# Antibody Fv design against a Roseburia ISL3 family transposase

Target, an ISL3 family transposase from Roseburia (possibly one domain): MCNCMDEVLEKMCGMENIEQVLPPIEVISERAYLEFTVKEKGKKRERKLPVLLSRCPFCGEPYDEKKKS

Starting Fv, with VH and VL each numbered sequentially: VH: EVQLVESGGGLIQPGGSLRLSCAASGLTISSYGMHWVRQAPGKGLEWVSVLYTNGNTNYADSVKGRFTISRNNSKNTLYLQMNSLRAEDTAIYYCARNRFFRLVSWGQGTLVTVSS VL: DIQMTQSPSSVSASVGDRVTITCRASQGIGTQLAWYQQKPGKAPQLLIYAATNLQSGVPPRFSGSGSGTDFTLTITSLQPEDFASYYCQQAMIGREWTFGGGTKVEIK

In silico complex, binder last:
Amino acid sequence: MCNCMDEVLEKMCGMENIEQVLPPIEVISERAYLEFTVKEKGKKRERKLPVLLSRCPFCGEPYDEKKKS
Amino acid sequence: EVQLVESGGGLIQPGGSLRLSCAASGLTISSYGMHWVRQAPGKGLEWVSVLYTNGNTNYADSVKGRFTISRNNSKNTLYLQMNSLRAEDTAIYYCARNRFFRLVSWGQGTLVTVSS
Amino acid sequence: DIQMTQSPSSVSASVGDRVTITCRASQGIGTQLAWYQQKPGKAPQLLIYAATNLQSGVPPRFSGSGSGTDFTLTITSLQPEDFASYYCQQAMIGREWTFGGGTKVEIK
């Protein structure tokens, strides 16, 4: 498992104008995700739909499949 | 298997200095944010310091200016230099590995006792 | 600085009991809260992360809930190995790391 996301988070810690970071990581699998905004039929509000990536978006390394719980 | 092993604790008089070591195996410490966390006898956990992969550091206000976190990458070892020690610094000191702003691996700790 | 207030400070319970521990943040932290278990004489271990997710190997009798400022750790059927101290922890941006004061779960 690479450490690319941790390095990105560390850089954000150094940015004075940022007070909170919500990492785009699905915490069980530790996979990065892309978040889509969707409008569902019959609903007034949009919602966020995360889609897990199979590889790290920074380095291309495949994610480890064994962390599923 | 990740292992973190602290050493260098002991009995010291107030005003003294100690350097703690945290030897790592099963991981490269320069690839992760590394932390020190302490626990006074019978008390809760208190965060002490972090050293990030890019060399940035931060410290709890209670130790700022007296403690210095560092690492030696060739020895895969994290350090805590503790100067101007006070009785309230008496604690078990743990090193810990950061993943996504949480501490996923911990050592078993080393005891520092500061008494006159 | 974000303060984490844990309650109760201790609880006496019997095997099989349901135990509930609360943690309150002085400002909103979303779901960026972890729970740690520390057995007597041992190092802490990560139990729950992102408020609700069990770390690998943690039994399903443990659960976490909450978001914002109010968080709960629940043990649904207390086992002998669960007698320990429990700590919540926040680190919203990584510059400010704070633990709750701890909750000691003792055998009655």

All structures and outcomes were computed rather than measured, with each substitution's effect inferred from the modelled interface.

## Trial 1: arginine in place of VH Tyr32, leucine of VH Arg99, tyrosine of VL Ile29, tryptophan of VL Tyr49

On the target, VH Tyr32 grazed Glu10, VH Arg99 formed salt bridges with Asp6 and Glu30, VL Ile29 hydrogen-bonded to Gln20, and VL Tyr49 to the Val27 and Ile28 backbone. The variant was predicted to bind more weakly than the starting design. It could not be placed reliably, leaving the cause unclear.

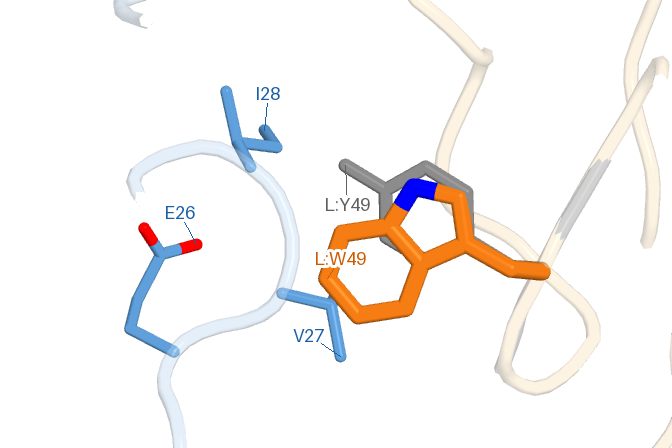
Tryptophan (orange) in place of VL Tyr49 (gray), overlaid on the earlier pose near target Glu26, Val27 and Ile28 (blue). These views use one predicted model apiece and draw its polar contacts as dashes; only those that persist from model to model count as bonds in the text.

## Trial 2: leucine in place of VH Phe100, asparagine of VL Ile93

VH Phe100 lay against target Met5, Asp6, Ile25 and Glu30, while VL Ile93 covered target Met12, Cys13 and Ile18 through Val21. Predicted binding was stronger, and this became the running best. The leucine kept the same partners, the asparagine packed only against target Glu19, and VH Asn54 gained a backbone hydrogen bond to target Glu10. Smaller side chains may have eased the fit, though neither was tested alone.

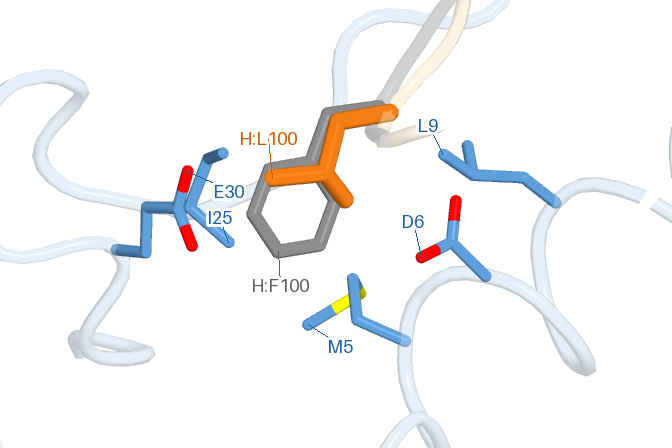
Leucine in place of VH Phe100, with target Met5, Asp6, Leu9, Ile25 and Glu30.

## Trial 3: tyrosine in place of VH Ser31, lysine of VH Tyr52, glutamine of VH Arg99, histidine of VL Gln32

The original residues held, respectively, target Asn3, Glu10 and Cys13, Asp6 and Glu30, and Gln20 through Leu22. The variant ranked far worse than the running best. No dependable pose emerged, so no single substitution could be blamed.

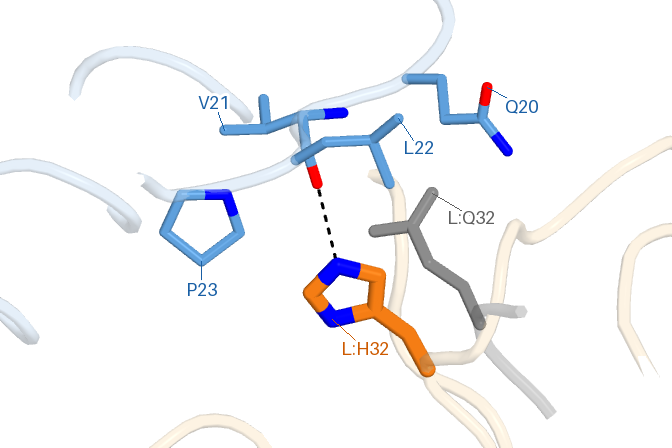
Histidine in place of VL Gln32, with target Gln20 through Pro23.

## Trial 4: leucine in place of VL Ile29

The isoleucine now only brushed target Gln20. Predicted binding was essentially unchanged, and the running best stood. Leucine made a backbone hydrogen bond to that glutamine, with no evident benefit.

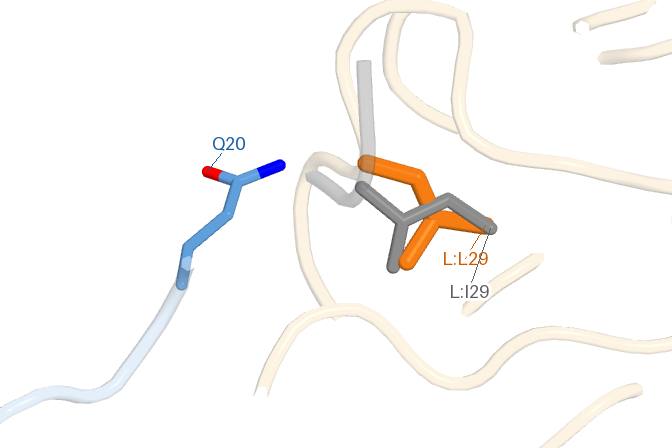
Leucine in place of VL Ile29, with target Gln20.

## Trial 5: tyrosine in place of VL Asn93

The asparagine rested against target Glu19. Tyrosine was strongly disfavored by the calculation. The pose was uncertain, but the ring may have been too bulky for a site that had accommodated isoleucine and asparagine.

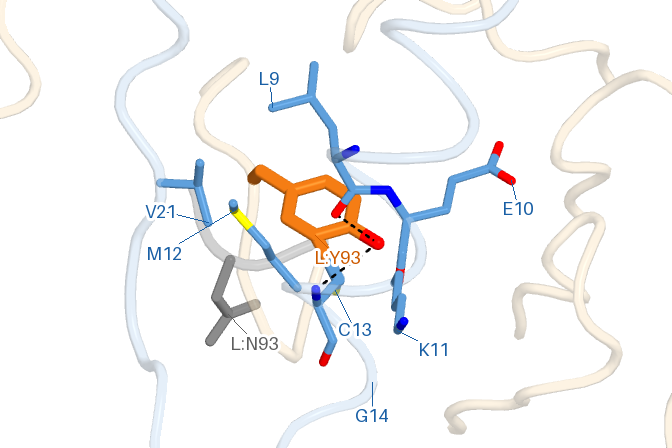
Tyrosine in place of VL Asn93, with target Leu9 through Gly14 and Val21.

## Trial 6: valine in place of VH Ile29, leucine of VL Ile29 and VL Gly30, serine of VL Met92

VH Ile29 had no lasting contact, and VL Ile29 and Gly30 skimmed target Gln20. VL Met92 packed against that glutamine and shared a backbone hydrogen bond with target Val21. The variant outperformed the running best in silico, and all four substitutions were kept.

VL Leu30 packed against target Gln20 and, like VL Gly28, bonded to it through the backbone, while VL Gln32 lost its bond there. The serine preserved methionine's contacts. A closer fit around target Gln20 plausibly helped, but the credit could not be divided.

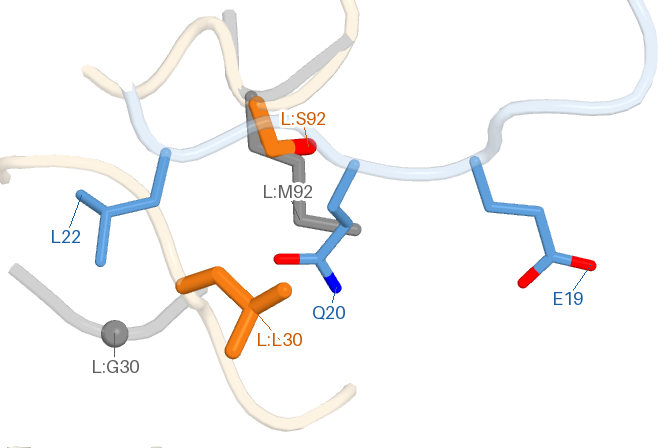
Serine in place of VL Met92 and leucine in place of VL Gly30, with target Glu19, Gln20 and Leu22.

## Trial 7: isoleucine in place of VH Arg99

The arginine paired with target Asp6 and Glu30. The variant was predicted to bind more weakly than the running best. Isoleucine barely reached the aspartate, and VL Leu30 lost its hold on target Gln20. Removing the positive charge between two carboxylates was the likely cost.

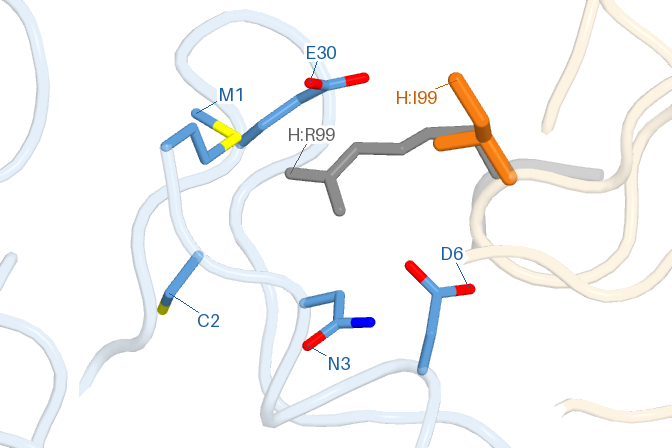
Isoleucine in place of VH Arg99, with target Met1 through Asn3, Asp6 and Glu30.

## Trial 8: leucine in place of VH Phe101, serine of VL Thr31, tyrosine of VL Gln32, glutamine of VL Arg95

VH Phe101 contacted target Leu9, Cys13 and Val21, and the two neighboring VL residues lightly touched the region around target Leu22. VL Arg95 hydrogen-bonded to the backbone of target Cys13, Met15 and Ile18. This combination underperformed in silico. Leucine missed target Val21, serine had no stable contact, and glutamine lost the backbone bonds. These losses probably outweighed tyrosine's new packing against target Leu22 and Pro23.

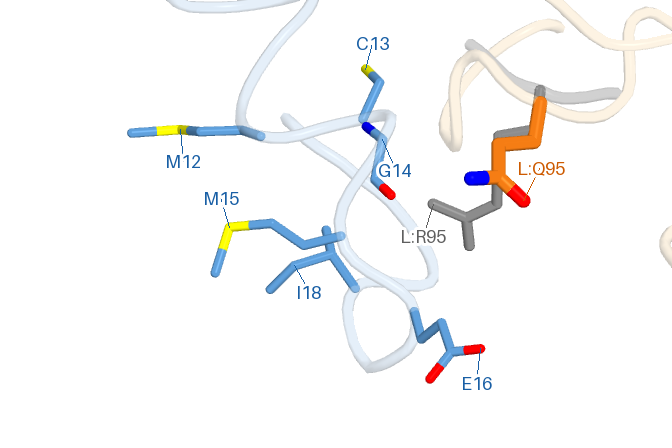
Glutamine in place of VL Arg95, with target Met12 through Glu16 and Ile18.

## Trial 9: arginine in place of VL Leu30, tyrosine of VL Arg95

VL Leu30 held target Gln20, and VL Arg95 bonded to the target backbone just beyond the helix. Predicted binding was weaker, so both were retained. The new arginine lay against target Leu22 instead, and tyrosine kept only the packing against target Cys13. A tyrosine cannot supply arginine's several hydrogen-bond donors, which may explain part of the decline.

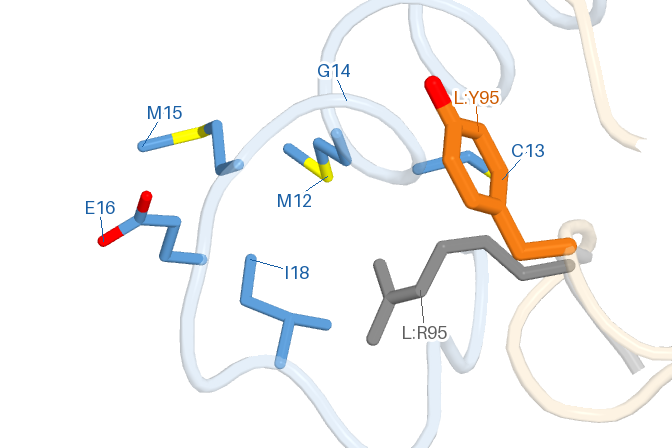
Tyrosine in place of VL Arg95, with target Met12 through Glu16 and Ile18.

## Trial 10: leucine in place of VL Tyr49

This framework tyrosine packed against target Val27. Leucine was favored by the calculation and entered the running best. It kept that contact, while VH Arg102 gained packing against target Val27, and VL Asn53 against target Val27 and Ile28. The smaller side chain may have let its neighbors close in, although VH Arg102 gave up a salt bridge to target Glu30 and VH Phe101 lost target Cys13.

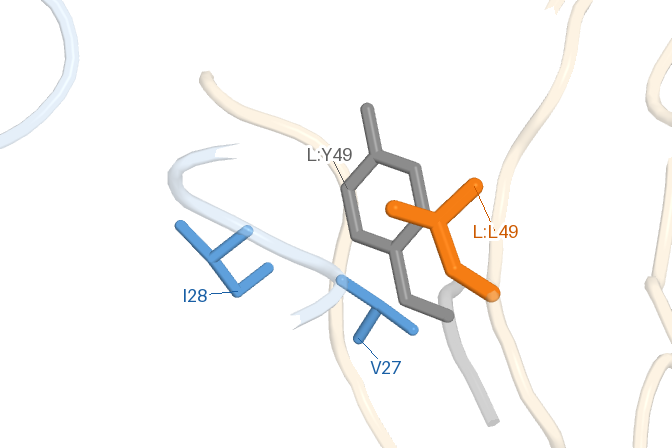
Leucine in place of VL Tyr49, with target Val27 and Ile28.

## Trial 11: valine in place of VH Phe101

The phenylalanine spanned target Leu9 and Val21. With valine, predicted binding was far weaker than for the running best. It scarcely touched the leucine and was presumably too short to fill this hydrophobic site.

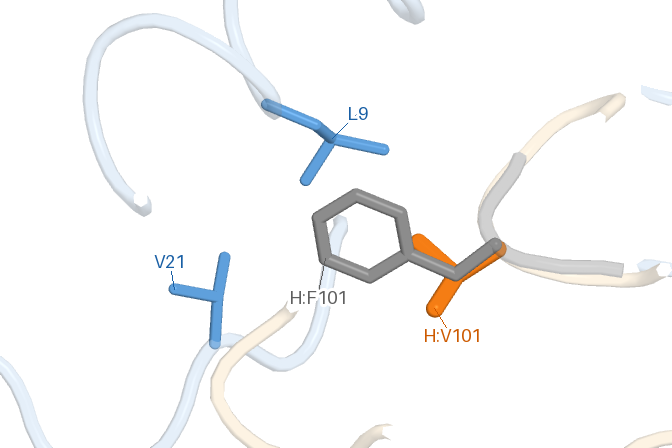
Valine in place of VH Phe101, with target Leu9 and Val21.

## Trial 12: phenylalanine in place of VL Gly94

The glycine made only glancing contact with target Cys13. The variant ranked worse and was dropped. The ring packed against target Met12, Cys13, Ile18, Gln20 and Val21, but VL Ser92 and Arg95 lost hydrogen bonds to the backbone of target Val21 and Glu16, respectively. The added bulk apparently displaced more useful contacts.

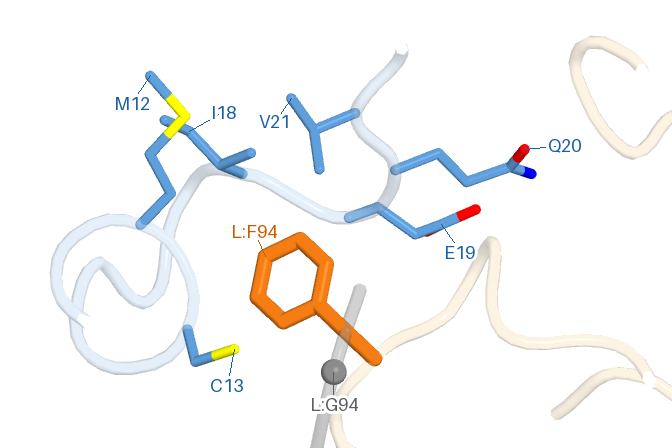
Phenylalanine in place of VL Gly94, with target Met12, Cys13 and Ile18 through Val21.

## Trial 13: isoleucine in place of VH Phe101

The ring at this position bridged target Leu9 and Val21. Isoleucine was disfavored by the calculation. It packed against the leucine but missed the valine, suggesting that reach mattered as well as hydrophobicity.

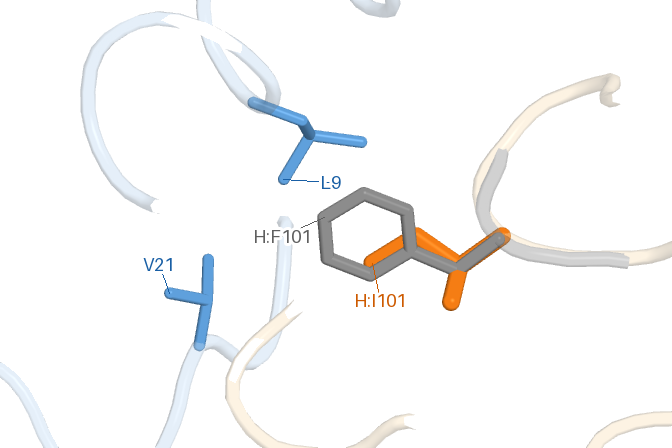
Isoleucine in place of VH Phe101, with target Leu9 and Val21.

## Trial 14: phenylalanine in place of VH Tyr52, methionine of VH Leu100, lysine of VH Arg102, proline of VL Asn93

On the target, VH Tyr52 covered Glu10 and Cys13, VH Leu100 met Met5, Asp6, Ile25 and Glu30, VH Arg102 met Val27, and VL Asn93 lightly touched Glu19 and nearby residues. Together the substitutions underperformed the running best in silico. Phenylalanine and methionine kept similar contacts, but lysine made no lasting one. Proline packed broadly while VL Ser92 lost its bond to target Val21. Either loss could have contributed.

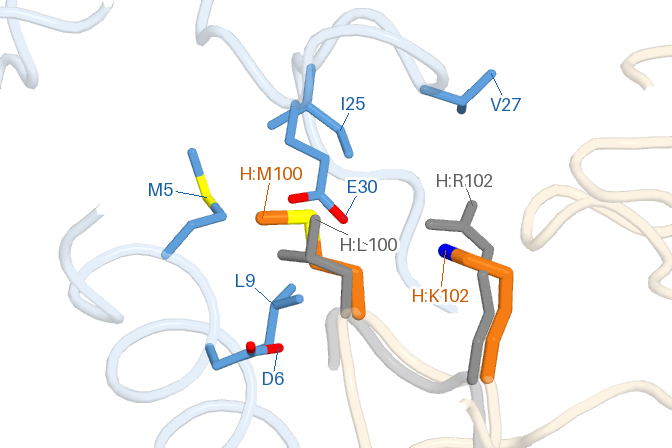
Methionine in place of VH Leu100 and lysine in place of VH Arg102, with target Met5, Asp6, Leu9, Ile25, Val27 and Glu30.

## Trial 15: histidine in place of VH Asn54, isoleucine of VH Arg99, valine of VL Thr31, aspartate of VL Asn53

VH Asn54 bonded to target Glu10, and VH Arg99 to target Cys2, Asp6 and Glu30. VL Thr31 brushed target Leu22, and VL Asn53 lay against target Val27 and Ile28. The variant was predicted to bind far more weakly. The VL contacts changed little at the substituted sites, but both VH positions lost their polar bonds, probably compounding the cost seen in trial 7.

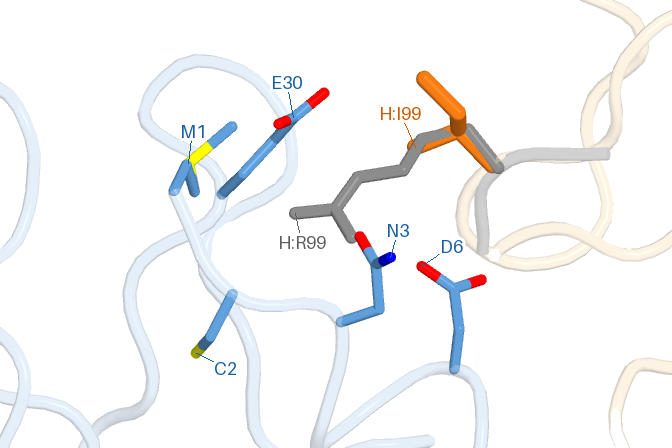
Isoleucine in place of VH Arg99, with target Met1 through Asn3, Asp6 and Glu30.

## Trial 16: tyrosine in place of VH Gly33

The glycine sat at the edge of target Glu10. The variant ranked far worse than the running best. Tyrosine bonded to the target Asp6 backbone and packed against target Asp6 and Glu10, but VH Thr53 lost its hydrogen bonds to that glutamate. The ring likely crowded the helix out of position.

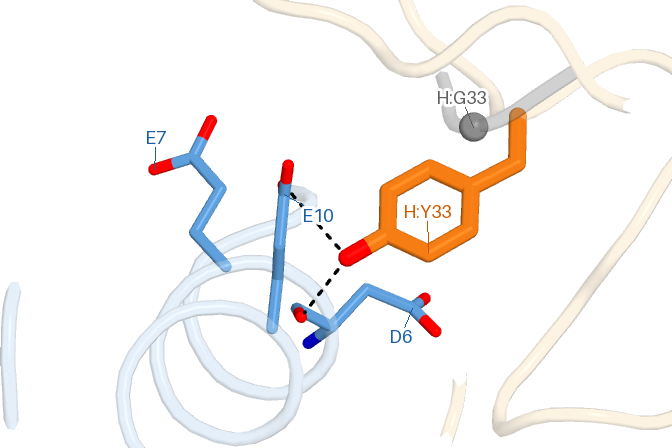
Tyrosine in place of VH Gly33, with target Asp6, Glu7 and Glu10.

## The final design and what the target wants

The overall best came from trial 10 and also carried the substitutions from trials 2 and 6. It ranked far better than the starting design, with a confidently modelled interface.

Final sequence: VH: EVQLVESGGGLIQPGGSLRLSCAASGLTVSSYGMHWVRQAPGKGLEWVSVLYTNGNTNYADSVKGRFTISRNNSKNTLYLQMNSLRAEDTAIYYCARNRLFRLVSWGQGTLVTVSS VL: DIQMTQSPSSVSASVGDRVTITCRASQGLLTQLAWYQQKPGKAPQLLILAATNLQSGVPPRFSGSGSGTDFTLTITSLQPEDFASYYCQQASNGREWTFGGGTKVEIK

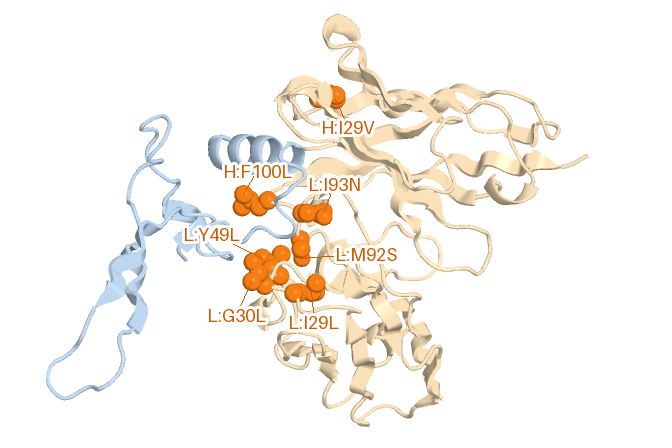
The final complex, with the target pale blue, the binder pale orange and side chains differing from the start as orange spheres.

The predictions favored arginine at VH 99 to pair with target Asp6 and Glu30, and phenylalanine at VH 101 to span target Leu9 and Val21. They favored leucine at VL 49 beside target Val27, and preserving the bonds from VH Thr53 and Asn54 to target Glu10. VL Arg95, bonded to the target backbone between Cys13 and Ile18, also appeared valuable, though it was only replaced in combination. Likewise, VH Leu100 and VL Leu30, Ser92 and Asn93 were favored only as parts of groups.

The calculations disfavored removing the charge at VH 99, shortening VH 101, and placing aromatic rings at VH 33, VL 93 or VL 94. At the two glycines, extra packing came at the expense of existing hydrogen bonds, and predicted binding was weaker.